# Side-chain swaps at the interface of a minibinder with NudC

The target was the Nudix hydrolase domain of Escherichia coli NudC, an enzyme that removes NAD caps from RNA.

Target sequence: PQIAPCIIVAIRRDDSILLAQHTRHRNGVHTVLAGFVEVGETLEQAVAREVMEESGIKVKNLRYVTSQPWPFPQSLMTAFMAEYDSGDIVIDPKELLEANWYRYDDLPLLPPPGTVARRLIEDT

Starting minibinder, 70 residues: GPPPPWSRKYMKELMRIAMMMPDSARAEFMRLVRASGGSVRDFVSNPEQFEEMFDIMMDLLDEELERQRN

Here is the predicted structure of the unmutated complex.
Amino acid sequence: PQIAPCIIVAIRRDDSILLAQHTRHRNGVHTVLAGFVEVGETLEQAVAREVMEESGIKVKNLRYVTSQPWPFPQSLMTAFMAEYDSGDIVIDPKELLEANWYRYDDLPLLPPPGTVARRLIEDT
Amino acid sequence: GPPPPWSRKYMKELMRIAMMMPDSARAEFMRLVRASGGSVRDFVSNPEQFEEMFDIMMDLLDEELERQRN
């Protein structure tokens, strides 16, 4: 068995952060974007590809924050902060119910404290 | 052989909820997996088992979110 790398990325624009609600998260929680690294990609390339596929935007100035092992199915989650570069949000409605720029003084329901997703949202 | 196409979808869905699991919920989930005698691969390879486990993970997430409303 092998460790499957994946990326988790929070994207900042000015005083806002990109948050999305996945179709299966009926409780209304909004979180950051994530996806698996594909064959032939660097971590940074996976970030760029996944962000474009899910949200339609381009990012710059990636910064590694932390990693989190997860035993299902033996994944290594690598967490990044990124800055907005260009584009308008265009979601894939088969994956996301909603995605938007949320101001830090008006955030939706967030993941619990002590999680990697929450850490990225709170990283300044 | 290569994994079934639906197991790739399941792995991504699992990853998305996993990044929102606090340590206590993650530990409880892993305890349930070990108690079942199953492996990670078994759960992502069987649609019925995957859906049951996903519901458990969502329930644990919901409980943690409710706890934090205080």
């Amino acid at each position: 068995p092998q460790i499957a790398p994946c990326i988790i990325v929070a994207i900042r624009r000015d005083d806002s952060i990109l948050l999305a609600q996945h179709t299966r998260h009926r409780n209304g929680v909004h979180t950051v974007l994530a996806g698996f690294v594909e064959v032939g990609e660097t971590l940074e390339q996976a970030v760029a590809r996944e962000v474009m596929e899910e949200s339609g935007i381009k990012v710059k100035n990636l910064r590694y924050v932390t990693s989190q092992p997860w035993p299902f199915p033996q994944s290594l989650m690598t967490a990044f902060m990124a800055e907005y570069d260009s584009g308008d949000i265009v979601i894939d409605p088969k994956e996301l119910l909603e995605a938007n720029w949320y101001r830090y003084d008006d955030l939706p329901l967030l993941p619990p404290p002590g999680t990697v997703a929450r850490r990225l949202i709170e990283d300044t | 052989g290569p994994p079934p196409p639906w197991s790739r979808k399941y792995m991504k869905e699992l990853m998305r909820i996993a990044m929102m699991m606090p340590d206590s919920a993650r530990a409880e989930f892993m305890r349930l997996v070990r108690a079942s005698g199953g492996s990670v691969r078994d759960f992502v390879s069987n649609p019925e088992q995957f859906e049951e486990m996903f519901d458990i993970m969502m329930d644990l997430l919901d409980e943690e979110l409710e706890r934090q409303r205080n």

The site comprised a largely nonpolar floor around target Ile8, Ala34 and Phe36, an acidic cluster of Glu50, Glu54 and Glu95, and loops bearing Arg24, Phe72 and Pro112. All structures and binding effects described here were computed, and experiments would be needed to confirm them. Every swap refers to a binder position.

## The floor and the acidic cluster

Variant 1 combined M15L, G38L and Q68M, and its predicted affinity was higher than that of the starting design. In binder helix 1, Leu15 kept methionine's contacts with target Cys6, Ala34, Gly35 and Phe36 and added Met77, suggesting that a branched side chain fitted the floor well. Binder Leu38, in a loop, grazed target Phe72, which binder Phe43 now also met. Position 68 stayed against target Pro112 and Pro113. The swaps could not be judged separately, and all were carried forward.

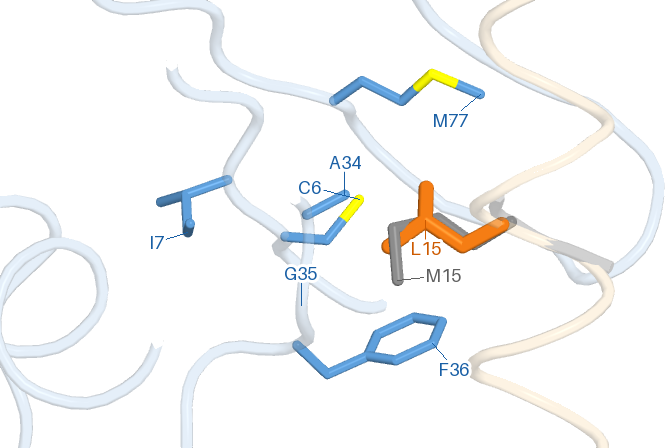
M15L beside target Cys6, Ala34, Phe36 and Met77, with the old side chain gray, the new one orange and target residues blue. Each close-up shows one of several predicted models, with close polar atoms joined by dashes; the text goes by what most predictions agree on, which may be fewer bonds.

Variant 2 added R16N and P22T, and the modelled interface improved. Binder Asn16 retained a hydrogen bond to target His22 but gave up arginine's salt bridges to Glu54 and Glu95. Meanwhile, binder Lys12 gained a hydrogen bond to the target Ala34 backbone and contact with Gly35, perhaps because it no longer shared the acidic cluster with a bulky cation. In the binder loop, Thr22 lay more loosely against target Pro112 and Thr115 than proline had. This variant became the running best.

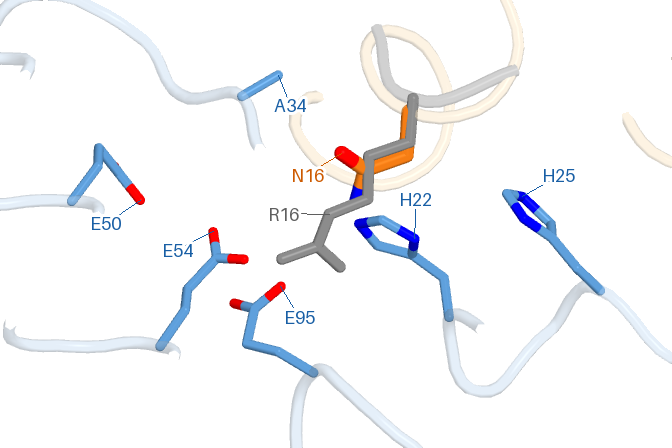
R16N with target His22, Glu54 and Glu95.

## The floor and its aromatic rim

Variant 3, with I17V, R26M and S39T, left predicted affinity about the same and was not kept. In binder helix 2, Met26 rested on target Trp70 and Pro71 as arginine had, implying that this contact relied more on chain length than on charge. Binder positions 17 and 39 still only brushed target His25 and Phe72, respectively.

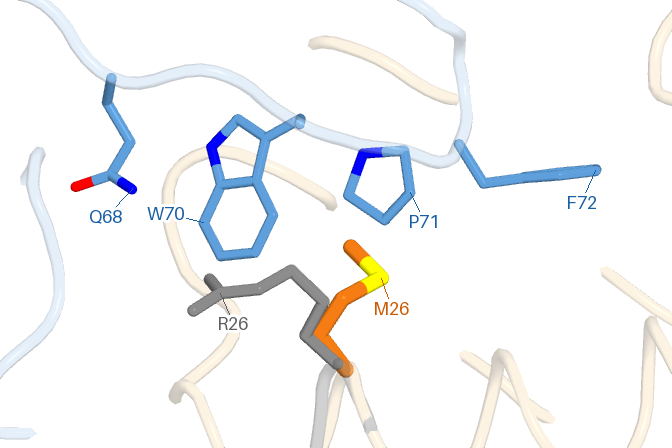
R26M near target Trp70 and Pro71.

Pairing M19T with R26M in variant 4 was computed to be neutral, so the running best stood. Binder Met19, in helix 1, had spread across target Ile8, Thr31, Val32, Ala34 and Ala117. The shorter threonine packed only against Ile8 and Met77, but the backbone hydrogen bond to target Ala117 survived and may have helped make that loss tolerable. Binder Met26 again kept arginine's contacts.

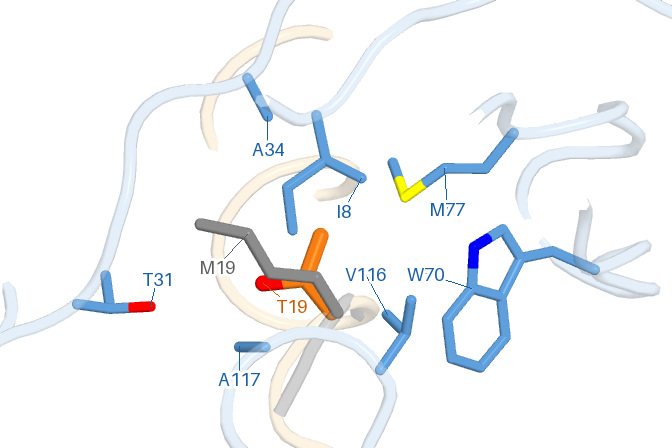
M19T among target Ile8, Thr31, Met77 and Ala117.

Variant 5 carried F29L and V40I and was a comparable predicted binder to the running best. Binder Phe29 had engaged target Trp70 and Phe72, whereas leucine scarcely reached Phe72. In binder helix 3, Ile40 preserved valine's contacts with target Phe72 and Pro73. The contacts did not explain why thinner aromatic packing cost so little, and the pair was not adopted.

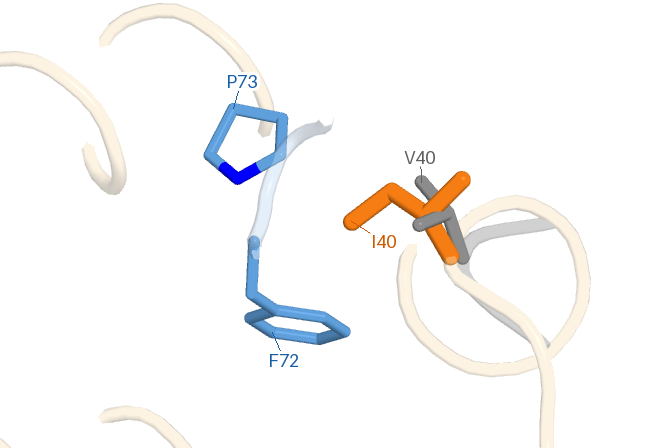
V40I beside target Phe72 and Pro73.

With P5N and M19T in variant 6, predicted binding was essentially unchanged, and neither swap was retained. Binder position 5 had no lasting target contact as either residue. Binder Thr19 traded methionine's broad packing for contacts with target Ile8, Met77 and Val116, again holding the backbone bond to Ala117.

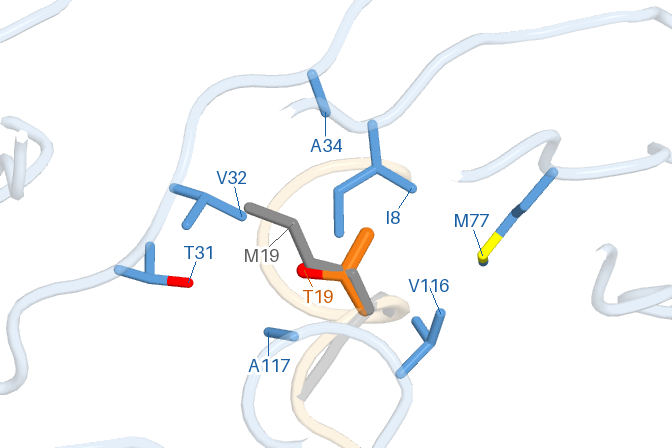
M19T with target Ile8, Met77, Val116 and Ala117.

Variant 7 brought together M19T, R26M and V40I, and the modelled interface neither improved nor deteriorated appreciably. Binder Thr19 and Met26 behaved as in variant 4, while Ile40 touched only target Phe72. Binder Asn16 lost its hydrogen bond, and binder Arg8 gained a salt bridge to target Glu53 but approached the like-charged Arg49. These changes may have offset one another, and variant 2 remained the running best.

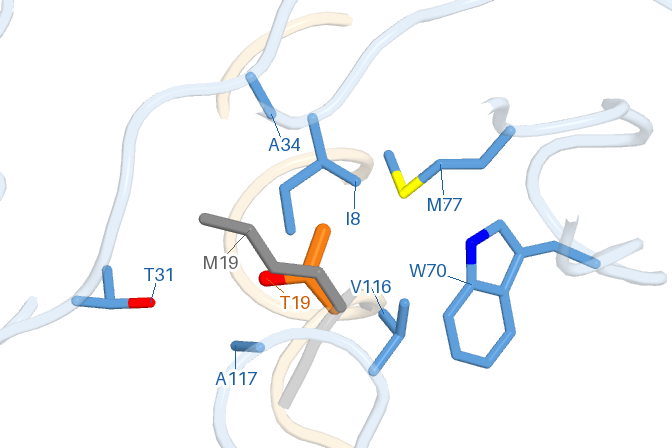
M19T near target Ile8, Trp70, Met77 and Ala117.

## The charged and nonpolar contacts of helix 1

Variant 8 introduced E13W and S39M, which were predicted to diminish binding and were dropped. Binder Trp13 still lay against target Arg24 but could not replace glutamate's salt bridge, a plausible source of the penalty. However, binder loop position 39 also lost its faint contact with target Phe72, and binder Met30 and Val33 came away from that ring, so the cause was not isolated.

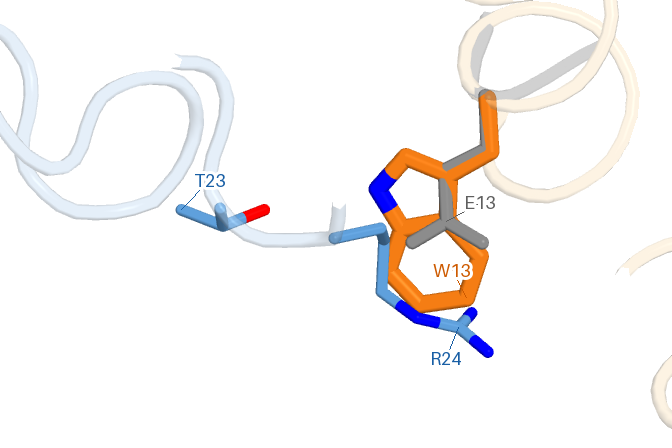
E13W beside target Thr23 and Arg24.

M19S and R26M, in variant 9, made little difference to predicted affinity and were not carried forward. Binder Ser19 shed methionine's packing and rested only on target Met77, while binder Met26 stayed on target Trp70 and Pro71. The backbone bond to target Ala117 persisted, as it had with threonine, suggesting that a small hydroxyl residue could suffice at position 19.

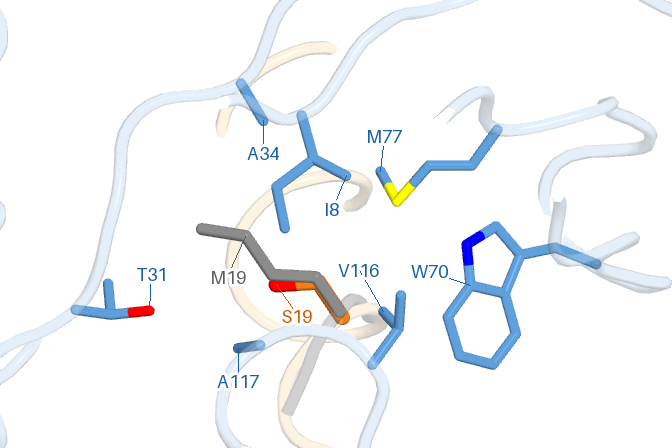
M19S among target Ile8, Met77 and Ala117.

Variant 10, bearing K12F and V33M, was a poorer predicted binder and was set aside. Binder Lys12 had formed salt bridges with target Glu50, Glu54 and Glu95 and a hydrogen bond to the Ala34 backbone. Phenylalanine lost them all and placed a nonpolar ring against Glu54 and Glu95. Because binder position 33 kept its contact with target Phe72, leaving these carboxylates without their cation was the likelier cause.

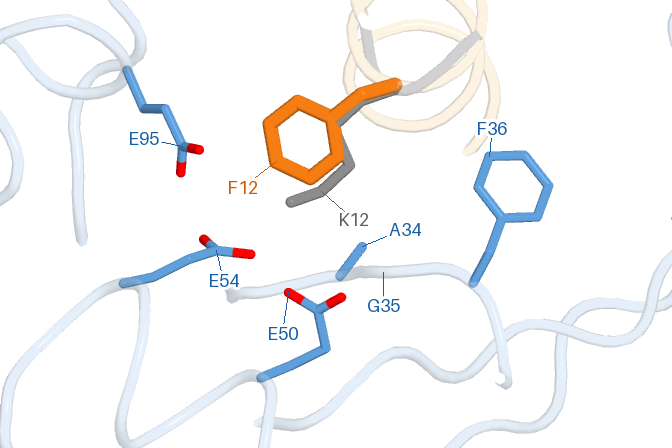
K12F with target Ala34, Glu50, Glu54 and Glu95.

## The Phe72 loop and the outer contacts of helix 4

The combination of A18V, M30I and V40Y in variant 11 was computed to be unfavorable and was discarded. Binder Val18 added target Met77 to the existing Trp70 contact, and binder Tyr40 stayed on target Phe72 and Pro73. Binder Ile30 kept target Pro71 but lost Phe72, as did binder Val33 its contact with that ring. Added bulk and branching may have disturbed the fit around this aromatic loop.

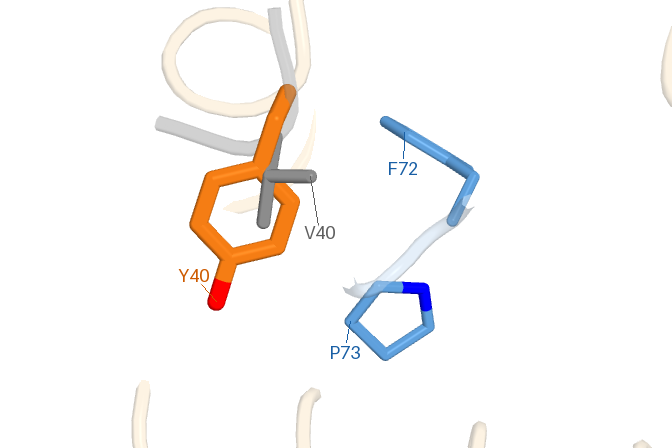
V40Y beside target Phe72 and Pro73.

Variant 12 contained F43V and E64S, and its predicted affinity roughly matched that of the running best, which stayed in place. Val43 in binder helix 3 still reached target Phe72, and Ser64 in binder helix 4 still met target Pro112. Neither contact appeared to require the larger side chain.

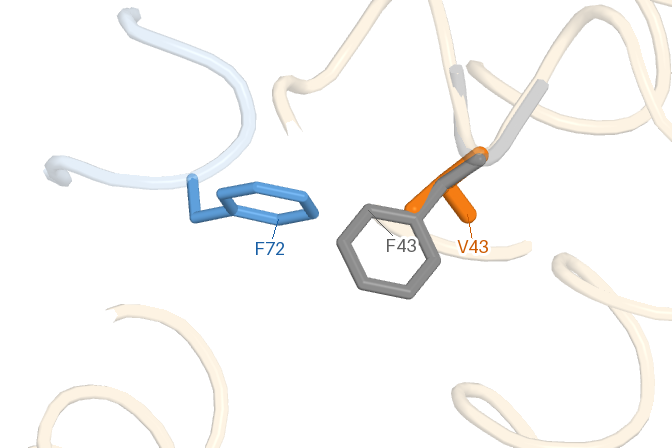
F43V next to target Phe72.

For variant 13, V33I and F54Y had no clear effect on modelled binding and were not kept. Binder Ile33 maintained the contact with target Phe72. In binder helix 4, Tyr54 lay on target Arg24 as phenylalanine had and added a hydrogen bond to His25. That bond may merely have repaid the cost of removing water from the polar groups.

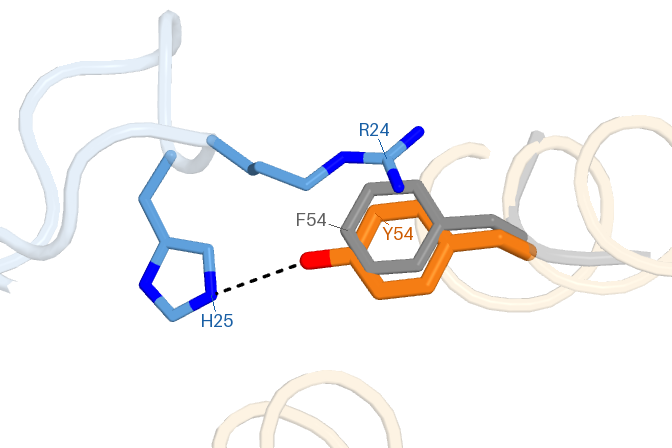
F54Y with target Arg24 and His25.

Variant 14 combined L14S and S39A and was computed to be about neutral, leaving the running best unchanged. Binder Ser14 exchanged leucine's packing against target Pro73 for a hydrogen bond to Trp70 and contact with Phe72, while binder Ala39 lost its light touch on that ring. Binder Met30 and Val33 left this target loop as binder Arg41 and Val44 joined it, which suggested a redistribution of packing without net gain.

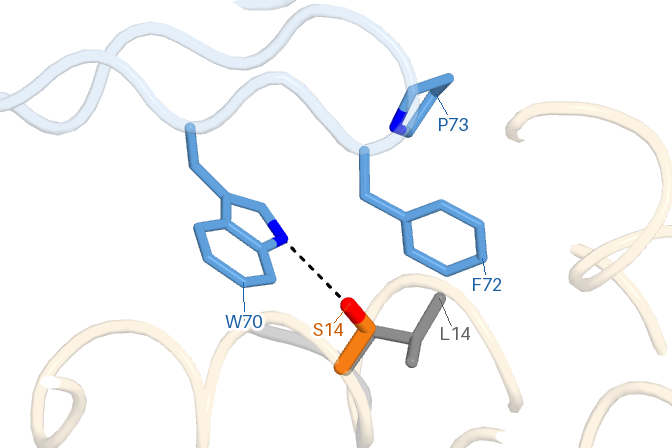
L14S near target Trp70, Phe72 and Pro73.

With V40I and M53L in variant 15, predicted affinity was slightly higher. Binder Ile40 covered target Phe72 and Pro73 as valine had, whereas Leu53 in binder helix 4 made less contact with Phe72 than methionine. These contacts offered no clear explanation for the small gain, and V40I had brought no evident benefit in variants 5 and 7. Both swaps were carried into the new running best.

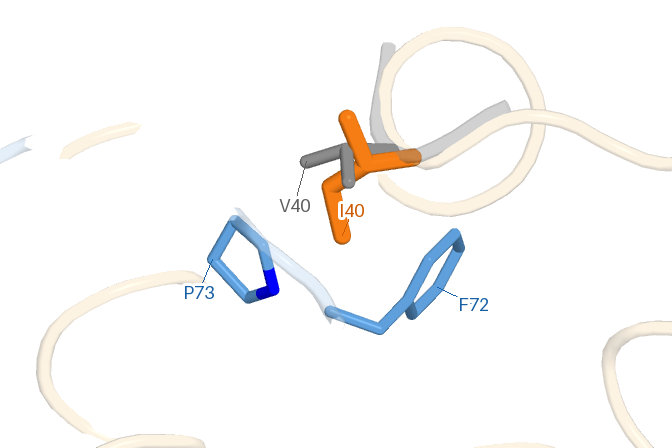
V40I against target Phe72 and Pro73.

## The Ala117 backbone and the flanking surfaces

Variant 16 introduced M19E, M20V and T22P, and the modelled interface deteriorated. Binder Glu19 touched target Ile8 and hydrogen-bonded to Thr31, but it lost the backbone bond to Ala117 and brought a charge onto the largely nonpolar floor. Either could have been costly. Binder Val20 also lost methionine's contact with target Val29, while the restored binder Pro22 regained target Thr115, so no single swap could be blamed. None was retained.

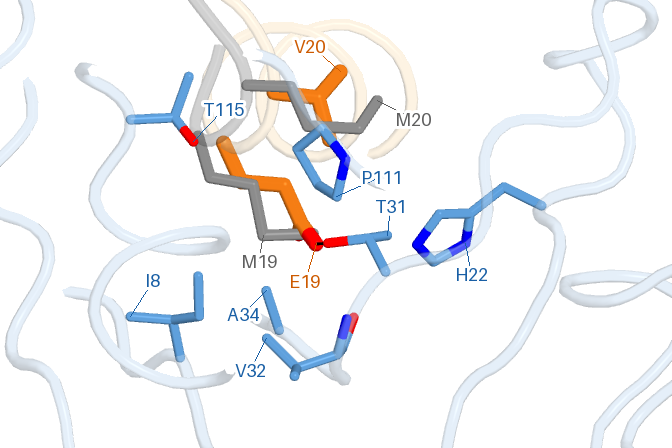
M19E and M20V with target Ile8, Thr31, Val32 and Pro111.

Together, R26M and F29L in variant 17 were predicted to diminish binding and were not adopted. Binder Met26 stayed on target Trp70, but binder Leu29 kept only target Phe72. Binder Met21 also left Trp70, and binder Val33 left Phe72. New salt bridges from binder Asp59 and Asp62 to the target's own Arg26 evidently did not compensate. Each swap had appeared in neutral variants of the previous running best, so the aromatic rim may have tolerated either but not both, although the changed background could also have mattered.

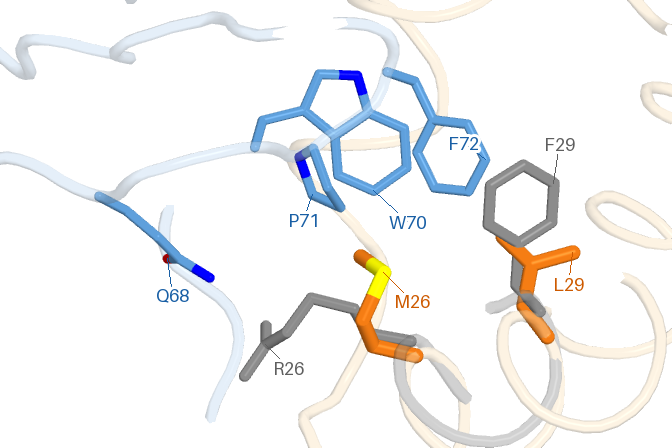
R26M and F29L near target Trp70, Pro71 and Phe72.

Variant 18, with M19N, M58Q and L65F, had lower predicted affinity and was dropped. Binder Asn19 kept the backbone bond to target Ala117 and packed against Ile8 and Met77, much as the tolerated threonine had, so reduced packing alone was an unlikely explanation. In binder helix 4, Gln58 traded contact with target His25 for hydrogen bonds to the target backbone at Arg24 and Arg26, and Phe65 added target Asn27 and Val29. Binder Lys12 and Asn16 lost their hydrogen bonds to target Ala34 and His22, hinting that helix 1 was less well seated.

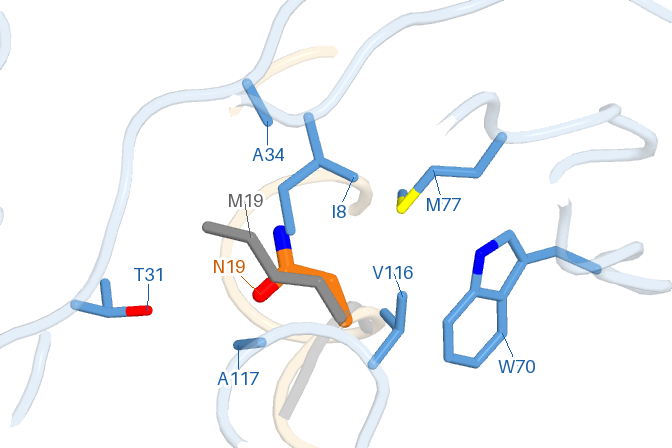
M19N among target Ile8, Ala34, Met77 and Ala117.

N16Q and M19I made variant 19 a slightly poorer predicted binder, and they were not kept. Binder Ile19 held the backbone bond to target Ala117 while exchanging Thr31 and Val32 for Met77 and Val116. Binder Gln16 kept its hydrogen bond to target His22 and added one to Glu95, but binder Lys12 lost its contacts with target Ala34 and Gly35. As suspected for arginine, a longer residue at position 16 may have crowded the lysine.

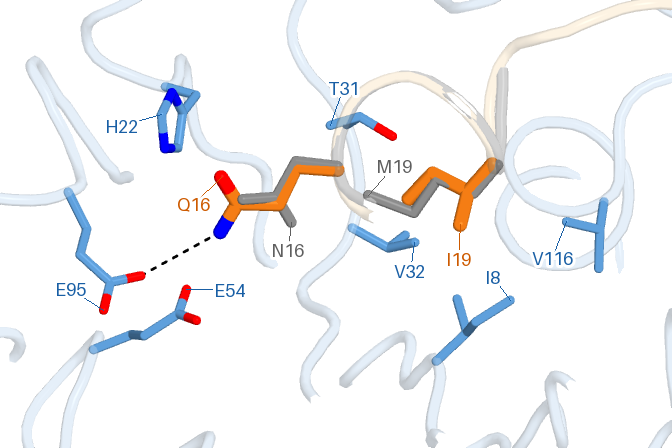
M19I and N16Q with target Ile8, His22, Glu95 and Val116.

## The interface as a whole

The overall best was variant 15, which carried M15L, R16N, P22T, G38L, V40I, M53L and Q68M. It was a far better predicted binder than the starting design, and its interface was modelled with confidence.

Final sequence: GPPPPWSRKYMKELLNIAMMMTDSARAEFMRLVRASGLSIRDFVSNPEQFEELFDIMMDLLDEELERMRN

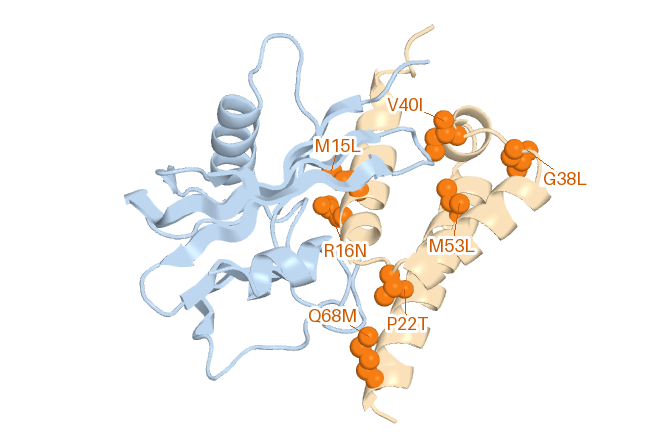
The whole final complex, with the target pale blue, the binder pale orange and side chains that differ from the start as orange spheres.

Because swaps always came in groups, preferences at single positions remained inferences. The predictions favored a binder helix 1 that matched the site's charges, with Lys12 in the target's acidic cluster and Glu13 opposite target Arg24. They also favored an aliphatic residue such as Leu15 on the floor and a short polar Asn16 beside target His22. Binder position 19 accepted methionine, threonine or serine, each with its backbone bonded to target Ala117, although that bond alone did not guarantee a good result.

Around target Trp70, Phe72 and Pro73, the predictions favored a close nonpolar fit from binder Ala18, Phe29, Met30, Val33 and Ile40, together with the long side chain of binder Arg26. Binder Leu61, Leu65 and Met68 provided nonpolar cover for target Pro112. The changes to avoid, judging from the poorer predicted binders, were aromatic replacements for the charges at binder positions 12 and 13, a carboxylate at 19, combined bulky or branched swaps around the aromatic rim, and simultaneous loss of binder Arg26 and Phe29. Extra polar contacts at the periphery brought no evident predicted benefit.